# Antibody Fv variants against ribosomal silencing factor RsfS

Target, RsfS from a Verrucomicrobiota bacterium: MSLEGLELARRCHAFADSKKASEPVLLDLRALGGASDFFLIVSGDSEPHLKAIAGEVERGVREECGRRPFRVSGNSASQWVILDYGDVLVHVMHTQKRRFYRLEDLWGDAARLEVG

Starting Fv, with heavy chain (HC) and light chain (LC) each numbered sequentially: VH: QVQLVQSGAEVKKPGASVKVSCKASGYTFTNYFIHWVRQAPGQGLEWMGYIYPKDGDTKYAQNFQDRVTMTRDTSISTAYMELSRLRSDDTAVYYCARNLPGASPHTMAYWGQGTTVTVSS VL: DIVMSQSPSSLSASVGDRVTITCKSSQSDDDDDNNELALAWYQQKPGKSPKLLIYWASWRASGVPDRFSGSGSGTDFTLTISSLQPEDFATYYCQQASQYGTFGQGTKLEIK

In silico complex, binder last:
Amino acid sequence: MSLEGLELARRCHAFADSKKASEPVLLDLRALGGASDFFLIVSGDSEPHLKAIAGEVERGVREECGRRPFRVSGNSASQWVILDYGDVLVHVMHTQKRRFYRLEDLWGDAARLEVG
Amino acid sequence: QVQLVQSGAEVKKPGASVKVSCKASGYTFTNYFIHWVRQAPGQGLEWMGYIYPKDGDTKYAQNFQDRVTMTRDTSISTAYMELSRLRSDDTAVYYCARNLPGASPHTMAYWGQGTTVTVSS
Amino acid sequence: DIVMSQSPSSLSASVGDRVTITCKSSQSDDDDDNNELALAWYQQKPGKSPKLLIYWASWRASGVPDRFSGSGSGTDFTLTISSLQPEDFATYYCQQASQYGTFGQGTKLEIK
Repeated sequence: MSLEGLELARRCHAFADSKKASEPVLLDLRALGGASDFFLIVSGDSEPHLKAIAGEVERGVREECGRRPFRVSGNSASQWVILDYGDVLVHVMHTQKRRFYRLEDLWGDAARLEVG
Repeated sequence: QVQLVQSGAEVKKPGASVKVSCKASGYTFTNYFIHWVRQAPGQGLEWMGYIYPKDGDTKYAQNFQDRVTMTRDTSISTAYMELSRLRSDDTAVYYCARNLPGASPHTMAYWGQGTTVTVSS
Repeated sequence: DIVMSQSPSSLSASVGDRVTITCKSSQSDDDDDNNELALAWYQQKPGKSPKLLIYWASWRASGVPDRFSGSGSGTDFTLTISSLQPEDFATYYCQQASQYGTFGQGTKLEIK
């Protein structure tokens, strides 16, 4: 059985959290008509850490939720990885890159949801 | 629905300034970047800079740095672009545009209708 | 600053043709601060504002037909239209959208 939407987004957070991802933010974009329904943003503090976070989300969603991303953009070396599941986008970012691009400002109208 | 409505066409002499307005509706004005892009006749799109209306922070393209000022009035949800010391090669259509949630930071999904500025003696 | 170079500058094609437009970004010593996949494609028809087609190099914007696809990474990107329709004759621009808003010079697609 495939998980979808908010349930998938919360499982993505749990997988990221298991690798000690920091500063989780879960956004509901449905009211905005954006590219996807839910955005999960998490951070890491090094390239190996980002790789561990993104890898565990991808593994966990595949093995436990029956989902594969439609695509993966970026990588740990670029310090910004996006896992695109269609209904859920998972942003795994270095803390410095996250502050630089002001992601929370870019999505200012989106409702923030509890991750857990 | 998101809408950006720009001020009307302007005719200016060299050396003057022009201030183009962009009135936003259908969303929370302070929460999104507004970009300014111009297009000279028969030419491509040229990015001029952006403003973030919540705090007024701006970034300008290098070749406009000394002549452009971008401001906003949050009480009427309006952004402004002022270009000073106009030259004939500043003749162009000037657009405002808003970014898209979920895309890269400066992807421009919503565009104003454009404002034609003609600089001639 | 990043320079975006498109090729070709113009091309002619017939309805039903497959068309590929390329975009190359210059690299700078500071490009560690840019996500190389933060590339967008726009369509513009005469007298109209640009319309977003593709962002993140290959993600179609809402309402964009699936005959439009984007690909690429690093410095080399393509926009492909798999079967041209009459409404696709326009000028197309790529844009580096991570840190700045730099556009390519455009590619004009004309009916043969």

None of these binders was made or assayed, and all structures and binding effects are computed predictions.

Step 1. Y to D at HC position 27, together with K to F at HC position 54, was predicted to weaken binding relative to the starting baseline. HC Y27 had only grazed target D109, and HC K54 had been similarly marginal to target D105. The variant could not be placed reliably on the target, so its contacts were unknown. Adding an acid and removing a base near these aspartates may have been electrostatically unfavorable.

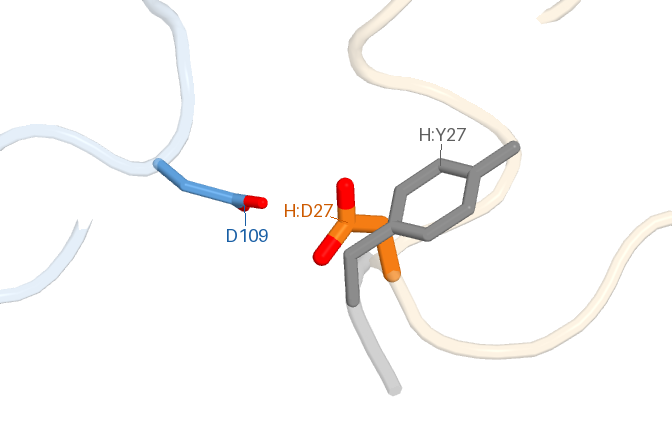
Y to D at HC position 27 beside target D109, with the old side chain gray, the new one orange and the target blue. Each close-up shows one of several predicted models, with close polar atoms joined by dashes; the text goes by what most predictions agree on, which may be fewer bonds.

Step 2. With L to N at LC position 37 and S to M at LC position 98, the Fv was predicted to bind worse. LC L37 had rested against target S73, while LC S98 had made little contact with target Y101. No dependable model of the new complex emerged. Loss of the leucine's nonpolar surface and crowding by methionine were both plausible causes, and neither edit was kept.

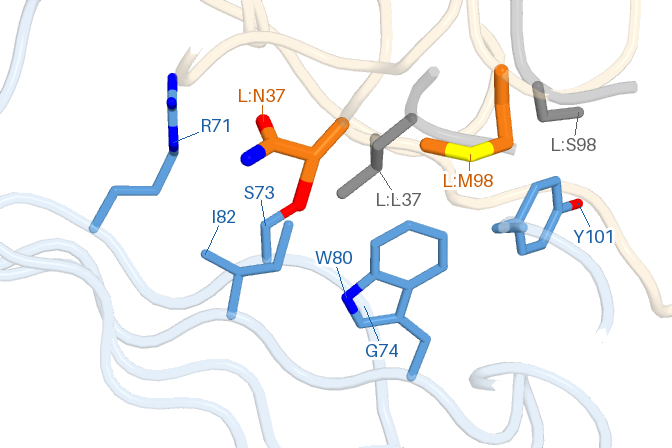
L to N at LC position 37 and S to M at LC position 98, with target R71, S73, G74, W80, I82 and Y101.

Step 3. The single edit D to F at HC position 55 was predicted to be deleterious. In the baseline, this CDR-H2 aspartate formed a salt bridge with target R102. Phenylalanine has no charge to pair with arginine, which probably accounted for the result, although the variant's binding geometry was uncertain.

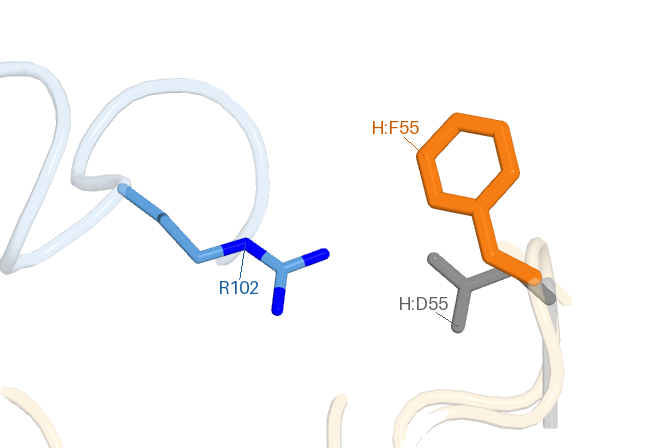
D to F at HC position 55, with target R102.

Step 4. Combining G to V at HC position 102 with W to Y at LC position 59 was predicted to be neutral, and the baseline stood. Like the glycine, HC V102 only brushed target F39 and W107. LC W59 had packed against target D84 and L89, whereas the tyrosine lay against R71 and D84 and hydrogen-bonded to D84. The Fv also shifted, bringing LC L37 onto target G74 and W80 but losing packing by HC P101, LC N35 and LC Y55. These gains and losses may have cancelled.

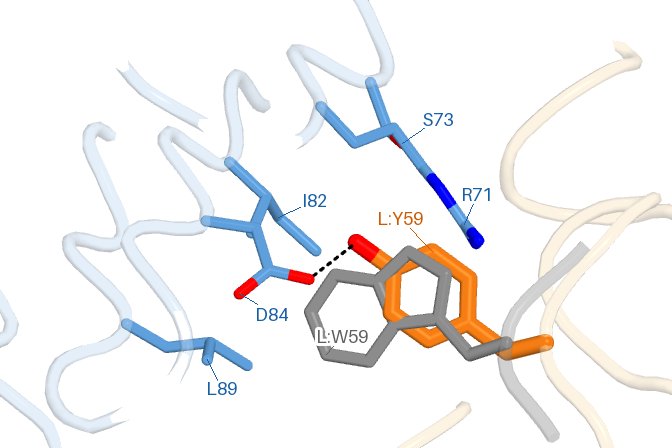
W to Y at LC position 59, with target R71, S73, I82, D84 and L89.

Step 5. A to V at HC position 103 was predicted to strengthen binding, and this variant became the baseline. Contacts at this CDR-H3 site did not explain the gain, since alanine had scarcely reached target W107 and valine scarcely reached target L106. Elsewhere, HC F33 gained packing against target R102 and D105, and LC L37 against W80, while HC Y52, HC P101 and LC N35 lost theirs against target R102, L32 and W80, respectively. The benefit may have come from this wider resettling.

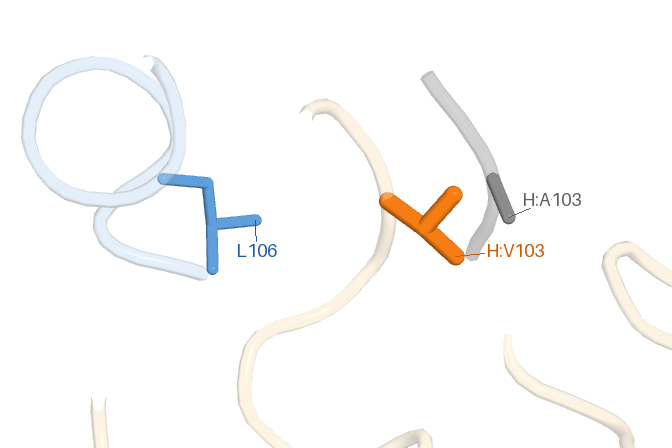
A to V at HC position 103, with target L106.

Step 6. A variant carrying F to D at HC position 33 and V to M at HC position 103 was predicted to bind much more weakly. HC F33 had lain across target R102, D105 and L106, while HC V103 had only skimmed L106. The new complex could not be modelled with confidence. Aspartate would remove an aromatic face and put a like charge near target D105, but its effect could not be separated from that of the longer methionine.

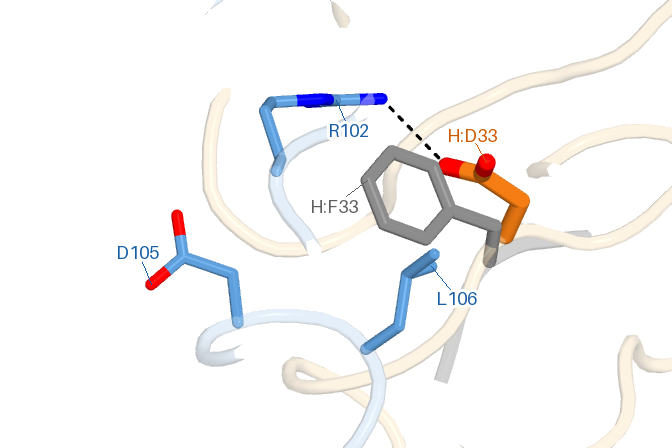
F to D at HC position 33, with target R102, D105 and L106.

Step 7. Y to N at HC position 52, paired with V to M at HC position 103, was predicted to destabilize the complex severely. HC Y52 had packed against target D105 and hydrogen-bonded to its backbone, which the shorter asparagine might not reach. There was no trustworthy structure in which to check this. The methionine was common to this step and the previous one, making it a suspect, but each time an aromatic contact residue was removed as well.

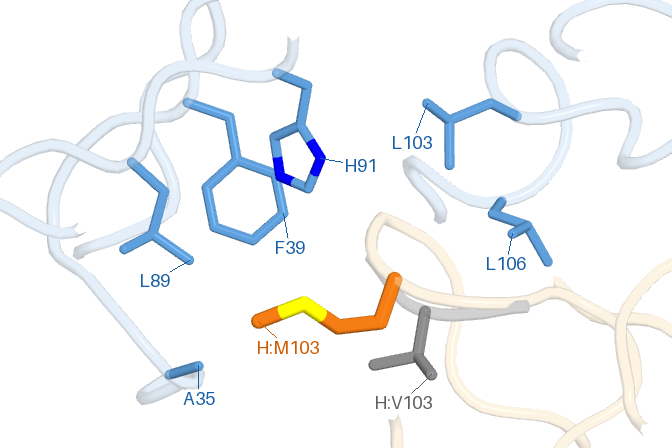
V to M at HC position 103, overlaid on the baseline's pose, with target A35, F39, L89, H91, L103 and L106.

Step 8. On its own, W to Q at LC position 59 was predicted to weaken binding greatly. In the baseline, this CDR-L2 tryptophan covered target R71, I82, D84 and L89 and hydrogen-bonded to S73, all on strands. The variant's position on the target was unresolved. Glutamine can form hydrogen bonds but has no ring, suggesting that broad, flat packing was what this surface needed.

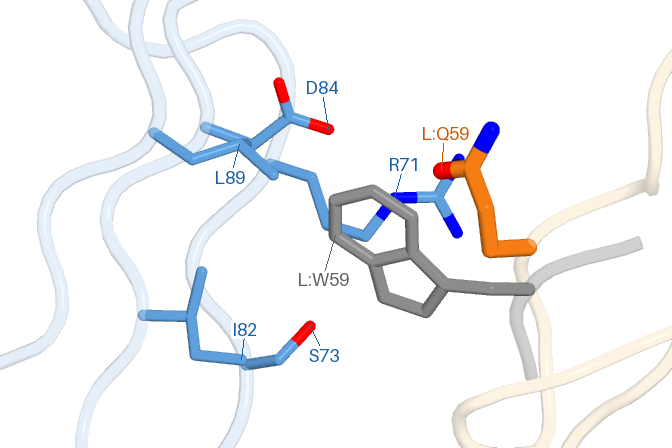
W to Q at LC position 59, with target R71, S73, I82, D84 and L89.

Step 9. After S to F at LC position 58, the Fv was predicted to bind worse. The serine had hardly touched target R71, whereas phenylalanine packed against R71 and S73, and LC Y55 gained contact with target A35. However, LC W56 came off target W80, and hydrogen bonds were lost from LC W59 to target S73 and from HC Y52 to the target D105 backbone. The added ring appeared to make its contacts at the expense of more useful ones.

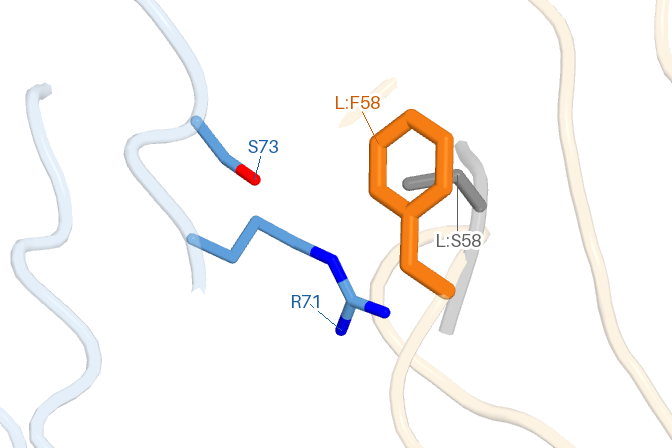
S to F at LC position 58, with target R71 and S73.

Step 10. T to V at HC position 28 and A to Y at LC position 38 were together predicted to be deleterious. HC T28 had hydrogen-bonded to target D109, against which valine could only pack. LC A38 had sat just within reach of target Y101, while the tyrosine packed against W80, K97 and Y101 and hydrogen-bonded to K97. LC D32 also gained a salt bridge to target K97, and LC N35 engaged target S78. The lost hydrogen bond, or a cost of accommodating tyrosine, may have outweighed these additions.

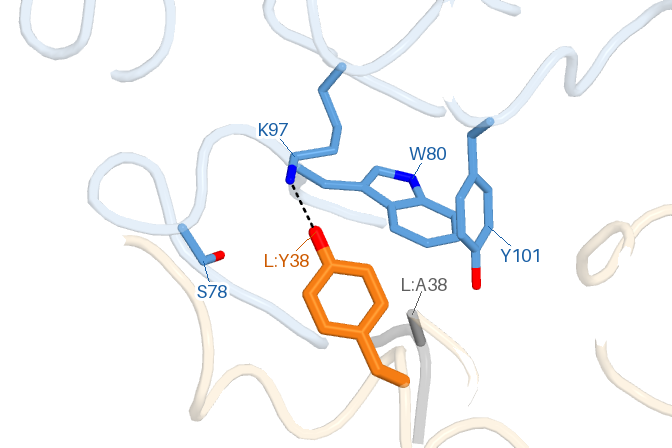
A to Y at LC position 38, with target S78, W80, K97 and Y101.

Step 11. With P to V at HC position 101 and S to L at HC position 104, the Fv was predicted to bind far more tightly, and both edits joined HC V103 in the baseline. The proline had made only glancing contact with target L106, and the serine with Y101 and L106. Now HC V101 packed against target L29 and W107, and HC L104 against target W80 and Y101. Burial of these nonpolar surfaces by CDR-H3 probably outweighed the loss of the hydrogen bond from HC Y52 to the target D105 backbone. Neither edit could be credited separately.

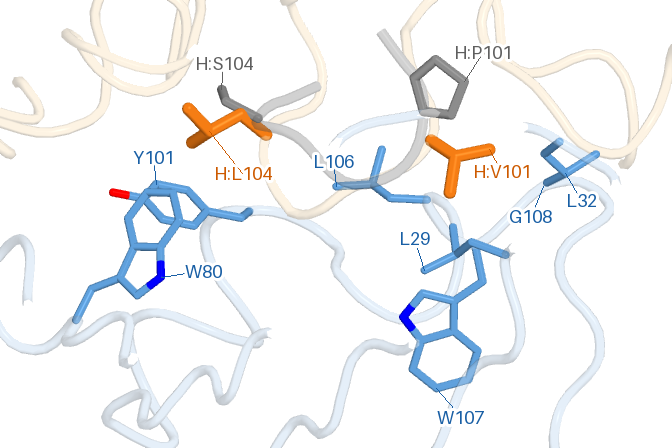
P to V at HC position 101 and S to L at HC position 104, with target L29, L32, W80, Y101, L106, W107 and G108.

Step 12. V to D at HC position 101, along with W to I at LC position 59, was predicted to be strongly deleterious. HC D101 lay against target L32, without the valine's packing on L29 and W107. LC I59 retained only target D84 from the tryptophan's footprint of R71, S73, I82 and D84. Hydrogen bonds from LC N35 to the target S78 backbone and from LC E36 to target N75 also disappeared. A charge in a nonpolar patch and a missing ring could each have contributed.

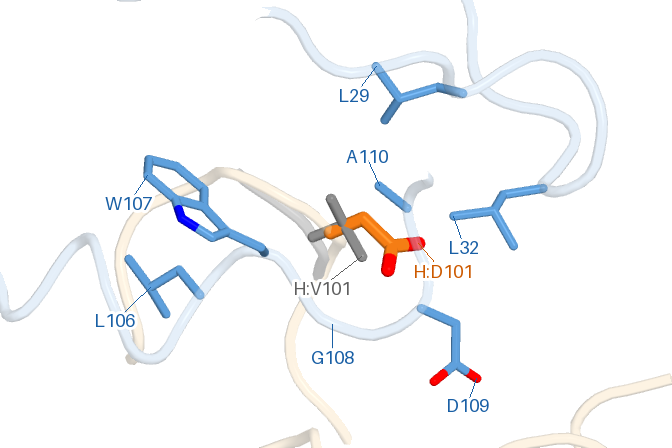
V to D at HC position 101, with target L29, L32, L106, W107, G108, D109 and A110.

Step 13. The pairing of N to G at LC position 35 with S to D at LC position 58 was predicted to weaken binding. Glycine lost the asparagine's hydrogen bond to the target S78 backbone, though LC N34 and LC E36 now packed against S78. LC D58 kept the backbone hydrogen bond to target R71 and replaced the serine's side-chain bond with a salt bridge, while LC W59 came off target S73. The charge pair apparently did not offset the lost contacts or a more flexible CDR-L1.

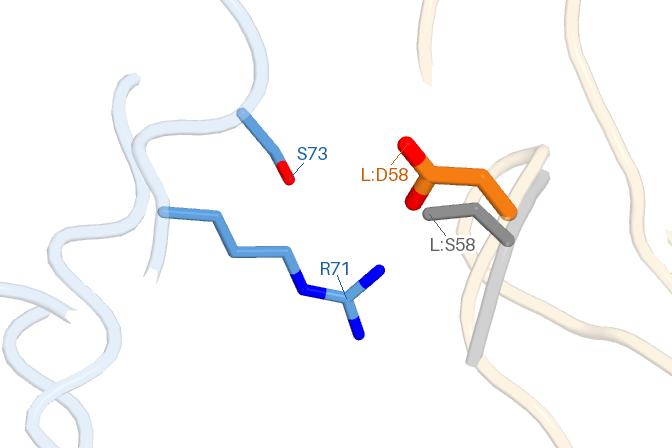
S to D at LC position 58, with target R71 and S73.

Step 14. V to A at HC position 103, a return to the starting residue, was predicted to destabilize the complex. In this baseline, the valine nestled against target W80, H91, M93 and L103, whereas alanine merely grazed L106. A methyl group seemed too small to fill this largely nonpolar site, consistent with the preference in step 5. Valine was retained.

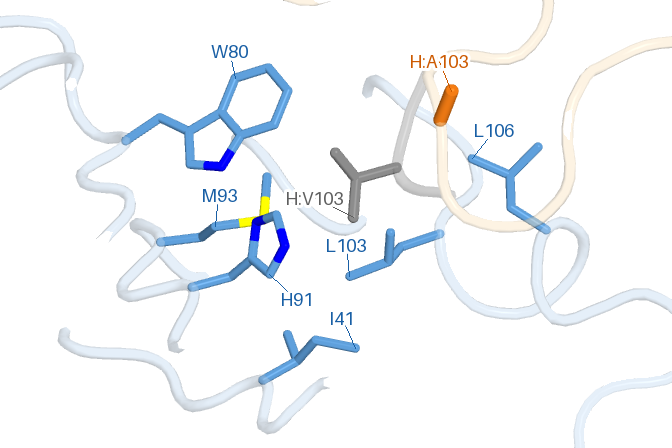
V to A at HC position 103, with target I41, W80, H91, M93, L103 and L106.

Step 15. W to Y at LC position 59, this time alone, was predicted to leave binding about the same. Tyrosine preserved packing against target R71 and D84, gave up S73 and I82, and added a hydrogen bond to D84. Its hydroxyl may have compensated for the smaller ring. The baseline kept tryptophan.

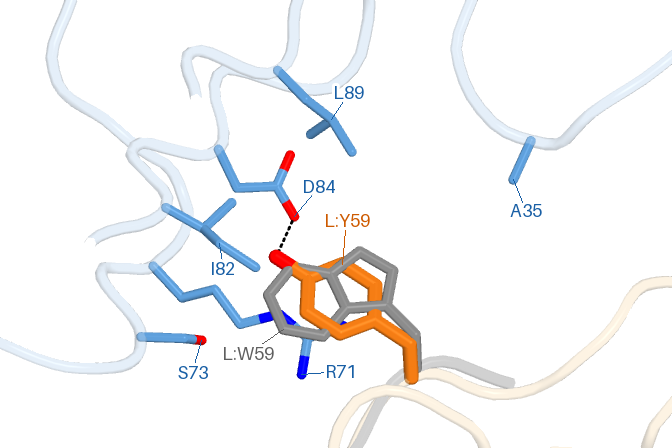
W to Y at LC position 59, with target A35, R71, S73, I82, D84 and L89.

Step 16. Following L to V at LC position 37, the Fv was predicted to bind far worse. Leucine had spanned target S73, G74, W80 and I82, but valine reached only W80. LC W56 also lost its packing on target W80, and LC S98 on target Y101, while the LC E36 hydrogen bond moved from target N75 to the G74 backbone. Nonpolar character alone seemed insufficient, and leucine's extra reach probably helped seat its neighbors too.

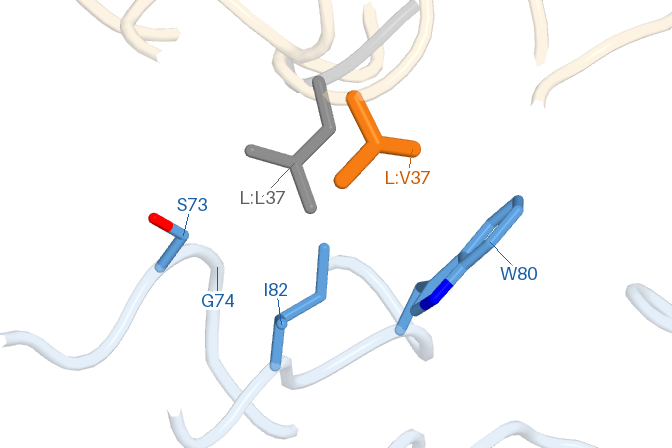
L to V at LC position 37, with target S73, G74, W80 and I82.

Step 17. T to V at HC position 28, without a partner edit, was predicted to weaken binding. The backbone hydrogen bond to target D109 persisted, but the side-chain hydrogen bond gave way to simple packing. Threonine and valine are close in shape, so the difference pointed to the hydroxyl as a partner for the carboxylate. This edit could also have contributed to the result of step 10.

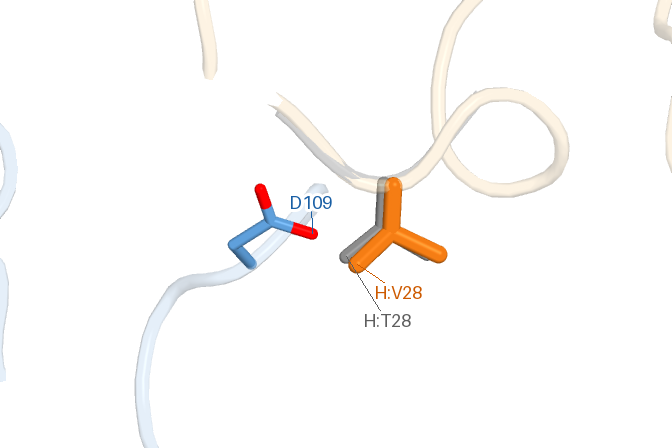
T to V at HC position 28, with target D109.

The best design overall was the baseline set in step 11, which was predicted to bind far more tightly than the starting Fv. It carried P to V at HC position 101, A to V at HC position 103 and S to L at HC position 104.

Final sequence: VH: QVQLVQSGAEVKKPGASVKVSCKASGYTFTNYFIHWVRQAPGQGLEWMGYIYPKDGDTKYAQNFQDRVTMTRDTSISTAYMELSRLRSDDTAVYYCARNLVGVLPHTMAYWGQGTTVTVSS VL: DIVMSQSPSSLSASVGDRVTITCKSSQSDDDDDNNELALAWYQQKPGKSPKLLIYWASWRASGVPDRFSGSGSGTDFTLTISSLQPEDFATYYCQQASQYGTFGQGTKLEIK

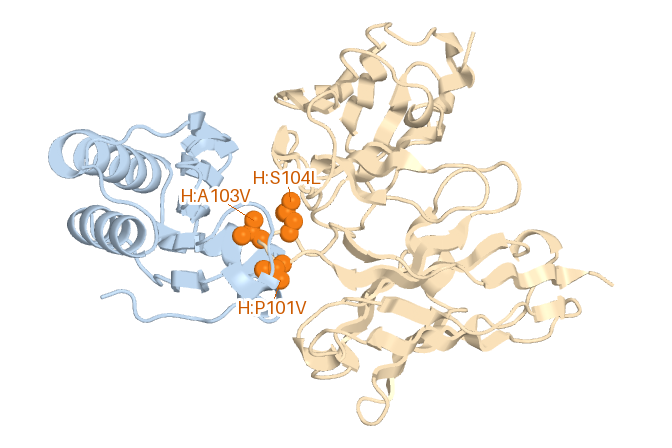
The whole final complex, with the target pale blue, the Fv pale orange and side chains that differ from the start as orange spheres.

For a binder to RsfS, the predictions favored a CDR-H3 with medium-sized aliphatic side chains: HC V101 against target L29 and W107, HC V103 against W80, H91, M93 and L103, and HC L104 against W80 and Y101. On the target's strands, they favored leucine at LC position 37 and an aromatic ring, either tryptophan or tyrosine, at LC position 59. LC W56 also packed broadly there, though it was never edited.

Around this core, the predictions favored a hydroxyl at HC position 28 for target D109 and a small serine at LC position 58 beside target R71. Aromatic HC F33 and HC Y52 near target D105 appeared worth keeping, on the evidence of paired edits only. Acidic CDR-H2 residues suited target R102, with HC D55 forming a salt bridge at the start and HC D57 doing so in both the starting and final models.

The predictions argued against shortening LC L37 or HC V103, removing the ring at LC position 59, and placing phenylalanine at HC position 55 or LC position 58. Aspartate at HC position 33 or 101 and methionine at HC position 103 appeared only in paired edits, all predicted to bind much worse. Extra contacts did not by themselves improve predicted binding when established packing or hydrogen bonds were lost in exchange.